Antibody recognition of a HigA antidote protein

The target is a HigA family addiction module antidote protein from Bacteroidota: MKTSDITPAIAIHPGEILLDELEAREISQKDFAIKLGIQPTQLNEIIKGKRGITAEHAVLISKGLNMEPMIWQNLQKLYELDLEKKRQTRK

The starting antibody Fv, numbered sequentially along its heavy (H:) and light (L:) chains: VH: EVQLVQSGAEVKKPGESLKISCKGSGYTFIYSSIGWVRQMPGKGLEWMGIIYLLSSITRYSPSFQGQVTISADKSITTAYLQWSSLKASDTAMYYCARRDHVRLRSVDHWGQGTLVTVSS VL: DIVMTQTPLSSPVTLGQPASISCRSSQSLVDVTGRTRLYWLQQRPGQPPRLLIYEVSYRFSGVPDRFSGSGAGTDFTLKISRVEAEDVGVYYCMQDNTIPWTFGGGTKVEIK

Predicted structure:
């Protein structure tokens, strides 16, 4: 397999990438949830991979980070594709 | 295949400026970060800082804050490390390292290194 | 800053015998998503570092299975089950759980 085609051992939820962006900006999860106007538990669930990034969340997160919403939807789709590839490999 | 190709070795004098580069290829550049690592002759590895390519935000080690500038040009998938005024103590090997965010979420590839020699 | 303490500093080994390298972190390397962000790197003489092991125990692509990582909490171990001539070099543990990234001081593996 070429390295560019390697499916990761663990599919990377976009919440993990959001965590990296918060780290870059030195923003706590609590402060970010306040900035977005969402419940801290909702944000925590996204970061821990228990909740996907919906279009609504993509807009809010992107506004809070000054980014394009399509970035977060692309990351969600990449995660879904990696999960499906991993599931099919198990068969 | 993922590659990080760094610019060639440099011989400079104290007080001169320098900008070295790290070109990434074989992956989606913005879904990564590029860290810069110094290795002084015969010594271990020291992290200098990082650029998050999704946001273009940079973070620096306290030891290197104000000493160097990290930047990138996303259109040519290249990160940079830059000094405005080199010192003899900047003589070292400099590596770039990619942290992938979407496949492994890991620091997984290293450039070949750029030797910088600063002498009077 | 997370301090990474690596032992031994030098590990001369006989060809075909095992080697074991320890790394201790000054605090947990587990991030909020539950991943333990501990790496092992190899630097052969005159070469850049290369990734051997990520997340404590996962071998990177192309790394021989004689390399294994283990650990929990703040104590981590790299083992080479049967040292070969090509394994000569300096090995580093590293963490990227927090900024700054920090490295162990290195362990020189050499054939005696």
């Amino acid at each position: 397999m070429k390295t560019s085609d390697i499916t990761p051992a663990i599919a990377i939820h976009p919440g993990e990438i959001l965590l990296d962006e918060l780290e870059a900006r030195e923003i706590s999860q609590k402060d970010f949830a306040i900035k977005l106007g969402i419940q801290p538990t909702q944000l925590n669930e996204i970061i821990k991979g228990k909740r996907g990034i919906t279009a609504e969340h993509a807009v809010l997160i992107s506004k809070g980070l000054n980014m394009e919403p399509m970035i977060w939807q692309n990351l969600q789709k990449l995660y879904e594709l990696d999960l499906e590839k991993k599931r099919q490999t198990r068969k | 295949e993922v590659q990080l190709v760094q610019s060639g070795a440099e011989v400079k004098k104290p007080g001169e400026s320098l900008k070295i580069s790290c070109k990434g290829s074989g992956y989606t550049f913005i879904y990564s970060s590029i860290g810069w690592v110094r290795q002084m002759p015969g010594k271990g590895l020291e992290w200098m800082g990082i650029i998050y390519l999704l946001s273009s935000i940079t973070r620096y080690s306290p030891s290197f804050q104000g000493q160097v500038t990290i930047s990138a040009d996303k259109s040519i998938t290249t990160a940079y490390l830059q000094w405005s005024s080199l010192k003899a103590s900047d003589t070292a090997m400099y590596y770039c390292a990619r942290r992938d965010h979407v496949r492994l979420r890991s620091v997984d590839h290293w450039g070949q290194g750029t030797l910088v020699t600063v002498s009077s | 800053d997370i301090v990474m303490t690596q032992t031994p500093l030098s590990s001369p080994v006989t060809l075909g015998q095992p080697a074991s390298i320890s790394c201790r972190s000054s605090q947990s390397l587990v991030d909020v998503t539950g991943r333990t962000r501990l790496y092992w790197l190899q630097q052969r003489p005159g070469q850049p570092p290369r990734l051997l092991i990520y997340e404590v125990s996962y071998r990177f692509s192309g790394v021989p299975d004689r390399f294994s990582g283990s650990g929990a909490g703040t104590d981590f171990t790299l083992k080479i089950s049967r040292v070969e001539a090509e394994d000569v070099g300096v090995y580093y543990c590293m963490q990227d759980n927090t900024i700054p990234w920090t490295f162990g001081g290195g362990t020189k593996v050499e054939i005696k």

All structures and shifts in binding described here come from computation, not from measurement.

The first step, H:H101M + H:R103G, comes out level with the starting design in the prediction. Within CDR-H3, methionine packs against target I17 and D20, which histidine only grazed, while glycine gives up the arginine's salt bridge to target D82. The pose shifts, and L:R35 loses its packing on target I10 and E16. Gains and losses may cancel, and neither change is kept.

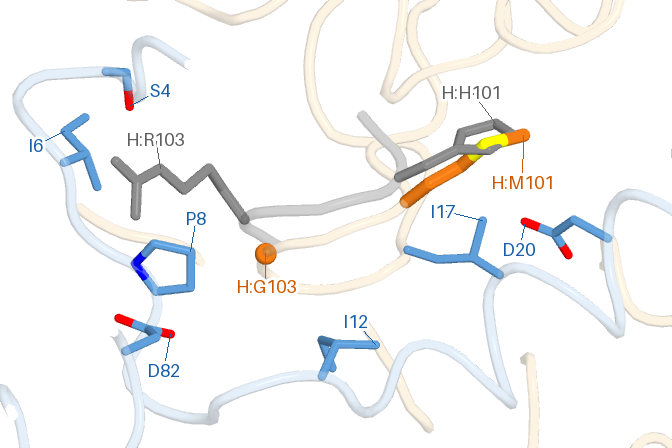
H:H101M + H:R103G near target I12, I17, D20 and D82, with old side chains gray, new ones orange and target residues blue. These views use one predicted model apiece and draw its polar contacts as dashes; the text goes by what most predictions agree on, which may be fewer bonds.

Next, H:L54D + H:R103P underperforms in silico and is dropped. The CDR-H2 leucine rested against target E21, M67 and I71. Aspartate retains the packing on M67 alone and brings a negative charge close to E21. Repulsion and lost hydrophobic contact are plausible causes, although the proline also removes the bridge to target D82.

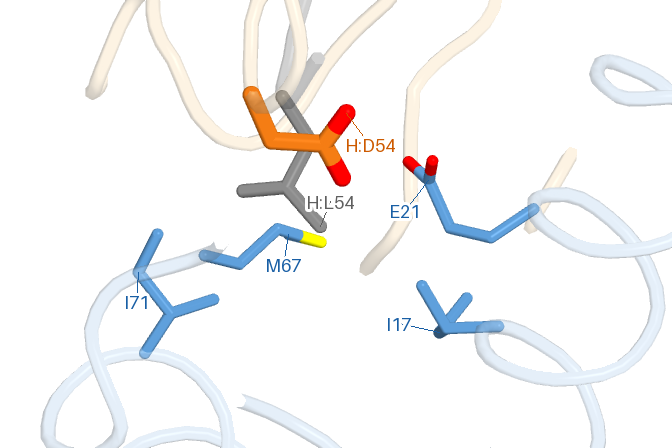
H:L54D beside target I17, E21, M67 and I71.

On its own, H:R103Y leaves predicted affinity about the same and is not retained. Arginine paired with target D82 but also lay near the positive K85, whereas tyrosine merely brushes target A9, I10, I12 and L78. The salt bridge seems to be worth little, perhaps because the nearby repulsion offsets it.

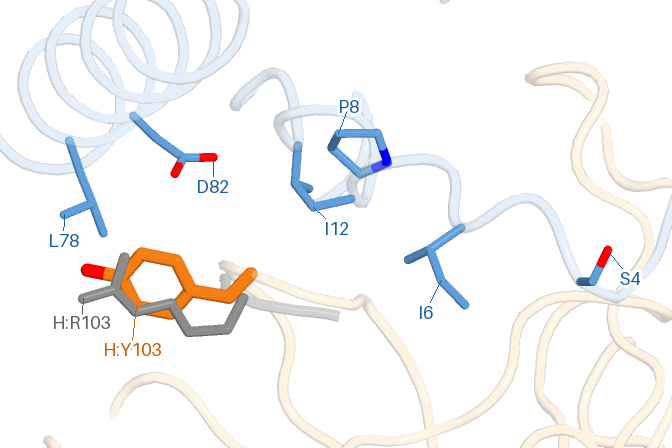
H:R103Y with target I12, L78 and D82.

H:S55R + L:T33I is expected to reduce affinity. In CDR-H2, serine's hydrogen bond to target E21 gives way to an arginine that touches target M67 but approaches the like-charged R25. In CDR-L1, isoleucine packs against target E16 and L19 but cannot reproduce threonine's hydrogen bond to E16. The pose also moves. Either change could be responsible, and both are discarded.

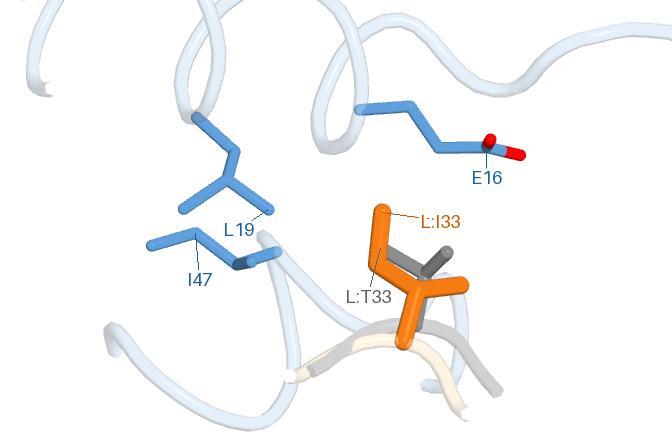
L:T33I alongside target E16, L19 and I47.

L:V32L makes no clear difference in silico. Valine and leucine both lean on target L19 from CDR-L1, so the extra carbon finds no new partner, while L:R35 loses its packing against target I10. Valine stays.

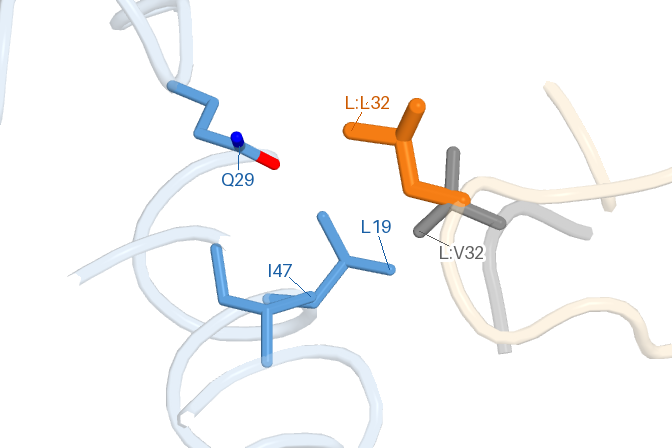
L:V32L near target L19, Q29 and I47.

With H:R59Y, the design comes out far behind in the prediction. This CDR-H2 arginine hydrogen-bonded to the backbone of target E23 and lay against E26, forming a salt bridge. Tyrosine cannot supply that charge, which suggests the loss of an anchor, but the variant cannot be placed reliably and its contacts are unknown. Arginine remains.

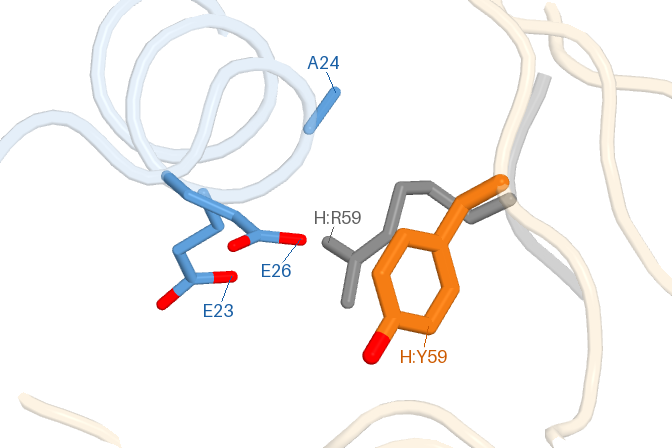
H:R59Y with target E23, A24 and E26.

H:S55Y + H:R59Y underperforms by a wide margin in silico and is set aside. It replaces the partners of both target E21 and E26, and again no trustworthy arrangement emerges. Since H:R59Y alone causes a large setback, little can be concluded about H:S55Y.

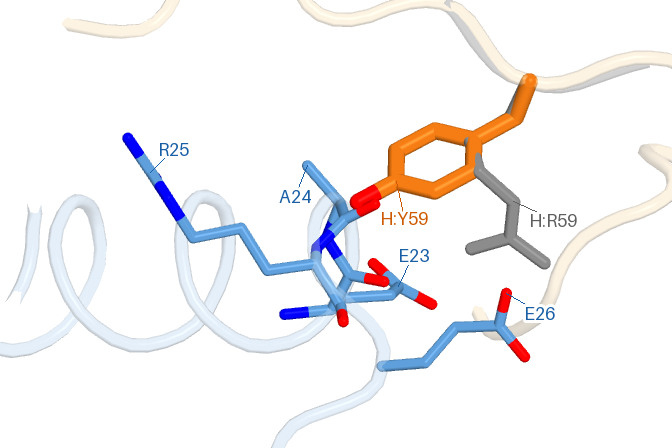
H:R59Y, with the variant laid onto the earlier design's pose, near target E23, A24, R25 and E26.

The step H:L104R + L:Y58W ties in the prediction with the best design so far, still the starting one. The CDR-H3 leucine's packing on target P8 becomes a loose approach by arginine to the target's N-terminal stretch, and the CDR-L2 tryptophan makes no lasting contact where tyrosine had little. The bridge from H:R103 to target D82 also disappears. These contacts appear dispensable, and the changes are not adopted.

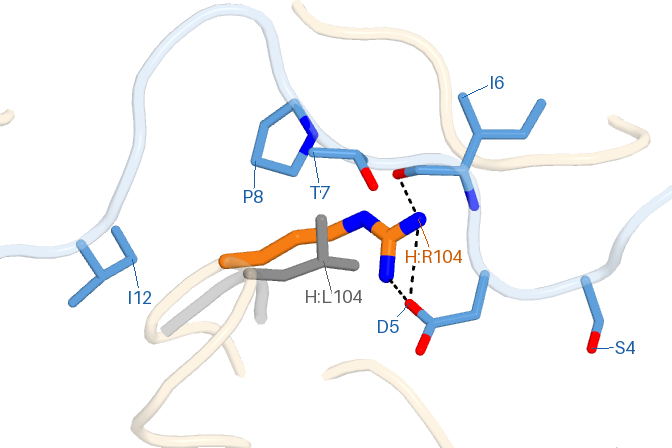
H:L104R beside target S4, D5, I6, T7 and P8.

H:S55T comes out behind in the prediction. Threonine preserves the hydrogen bond to target E21 and adds packing on M67, while H:H101 gains a hydrogen bond to target D20. The contacts do not explain the decline, and serine is retained.

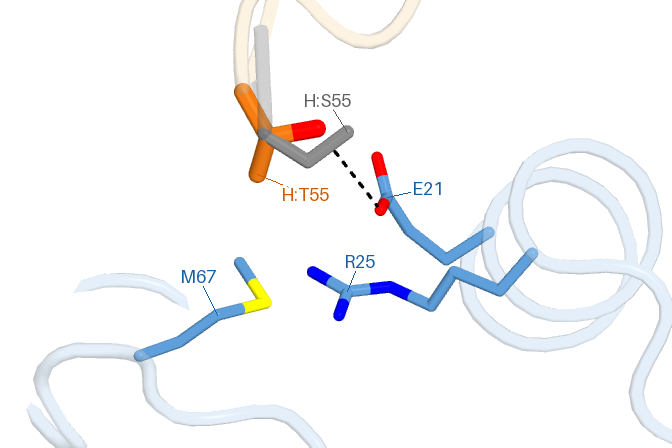
H:S55T among target E21, R25 and M67.

For H:Y31L + L:N97K, expected affinity is essentially unchanged. In CDR-H1, tyrosine's contact with target L75 is exchanged for leucine's with target M1. In CDR-L3, lysine only skims target E23, as asparagine did, so opposite charges do not guarantee a salt bridge. Neither change goes forward.

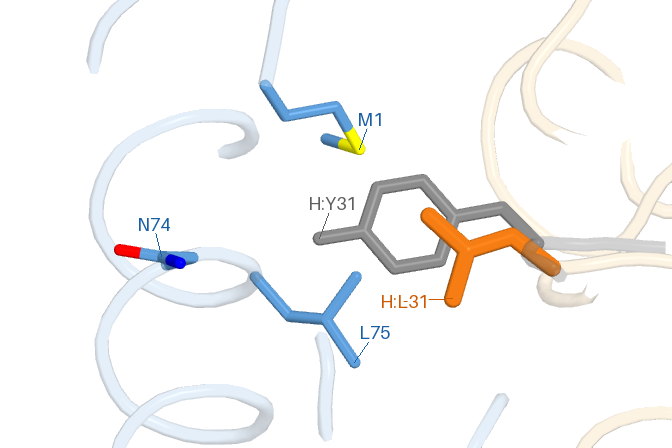
H:Y31L with target M1, N74 and L75.

H:V102S + L:N97L greatly outperforms the starting design in silico and becomes the best design so far. The CDR-H3 valine lay against target I17 and L78; in a shifted pose, serine meets target I10. H:Y31 now packs against target I12 and H:Y52 against target D20, to which H:H101 forms a hydrogen bond. H:R103 leaves target D82 and K85, and H:L54 loses its packing on target E21. The new light-chain leucine still hardly reaches target E23. The benefit probably lies in this reseating of the interface, but neither change can be credited alone.

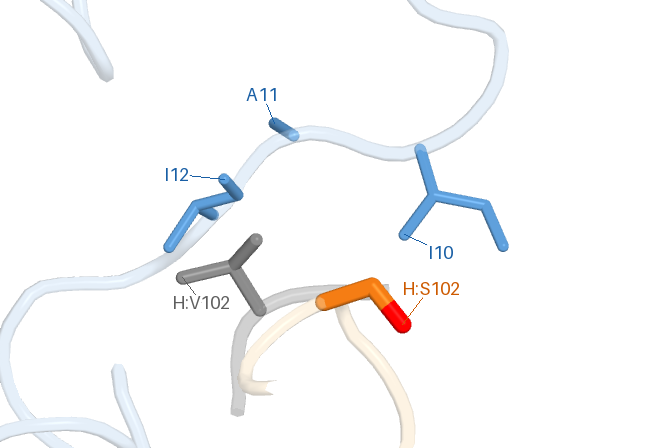
H:V102S, with the old binder laid onto the new pose, near target I10, A11 and I12.

On this background, H:R103G + L:I99A is neutral in the prediction. The smaller residues give up arginine's packing on target I10 and the CDR-L3 isoleucine's on target E23, while H:L54 regains contact with target E21. Neither large side chain seems essential, but both stay.

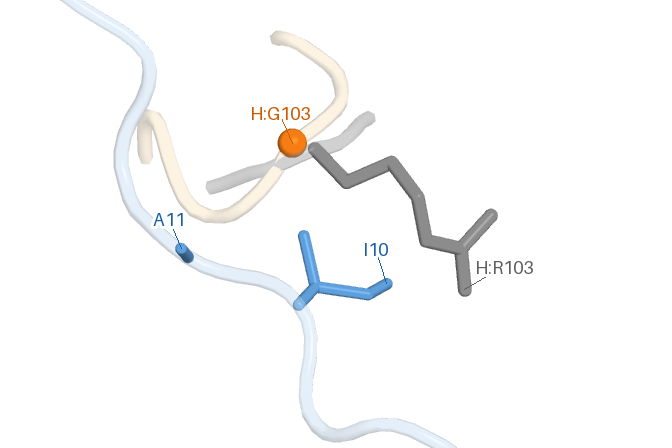
H:R103G next to target I10 and A11.

H:S33P is expected to enhance affinity and joins the best design so far. Proline in CDR-H1 sits against target D20, which serine scarcely reached. H:H101 gains packing on target I12, and H:R105 trades a salt bridge with target E23 for one with E16, plus a hydrogen bond to that residue's backbone. H:S102 loses its contact with target I10. The ring may help by filling space beside target D20 and stiffening its own loop.

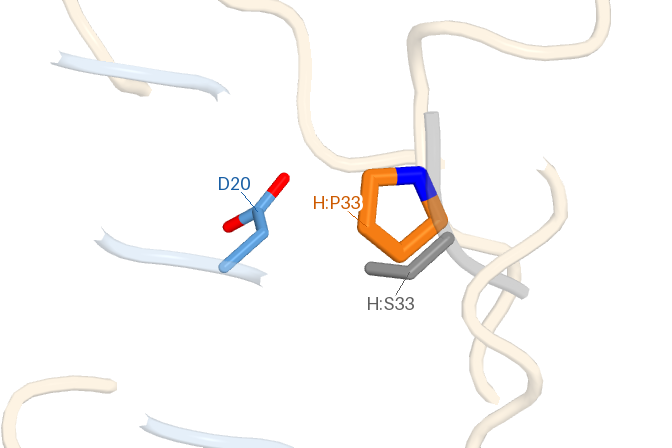
H:S33P beside target D20.

L:V32T + L:T33V performs about as well in silico as the best design so far. Threonine replaces packing on target Q29 with a hydrogen bond, and the backbone hydrogen bond to target N44 persists. At the next position, valine rests on target K48 just as threonine did. This part of CDR-L1 apparently tolerates exchanging residues of similar shape. The swap is not kept.

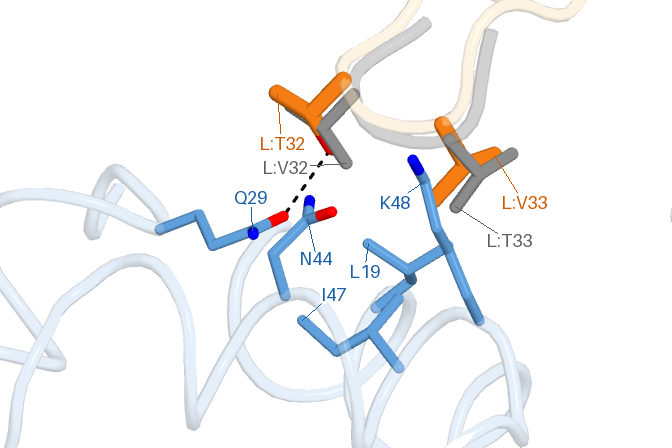
L:V32T + L:T33V with target Q29, N44 and K48.

H:R103P neither gains nor loses appreciably in the prediction. Arginine by now only grazes target I6, and proline's packing against target I10 brings no evident benefit, consistent with a permissive position. Arginine is left in place.

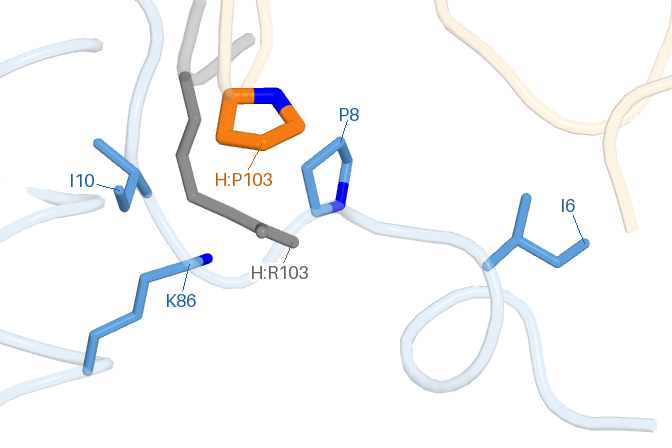
H:R103P near target I6, P8 and I10.

The best design overall, far ahead of the start in the prediction, carries H:S33P + H:V102S + L:N97L: VH: EVQLVQSGAEVKKPGESLKISCKGSGYTFIYSPIGWVRQMPGKGLEWMGIIYLLSSITRYSPSFQGQVTISADKSITTAYLQWSSLKASDTAMYYCARRDHSRLRSVDHWGQGTLVTVSS VL: DIVMTQTPLSSPVTLGQPASISCRSSQSLVDVTGRTRLYWLQQRPGQPPRLLIYEVSYRFSGVPDRFSGSGAGTDFTLKISRVEAEDVGVYYCMQDLTIPWTFGGGTKVEIK

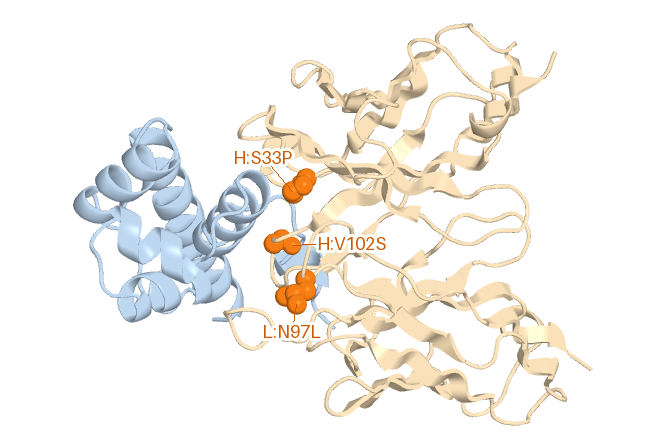
The whole final complex, with the target pale blue, the binder pale orange and the side chains of H:S33P + H:V102S + L:N97L as orange spheres.

The predictions favor a binder that meets this target's acidic helix and adjoining loop with arginines. In the confidently modelled final complex, H:R59 pairs with target E26, H:R99 with target D20 and E23, H:R105 with target E16 and D20, and L:R35 with target E16. Of these, only H:R59 is probed directly. Aromatic and aliphatic side chains flank the charges: H:Y31 covers target I12, I17 and L75, H:L54 covers target M67 and I71, and H:I57 lies on target A24 and R25.

Around target D20, the favored arrangement combines packing by H:P33 and H:Y52 with a hydrogen bond from H:H101. The small H:S102 and the hydrophobic L:L97 are favored as a pair, and serine is the preferred residue of those tried at H:55, facing target E21. Position H:103 accepts varied side chains. The predictions argue against replacing H:R59 with tyrosine or enlarging H:S55 and, less certainly because the evidence comes from paired changes, against placing an acid beside target E21 or a base beside target R25.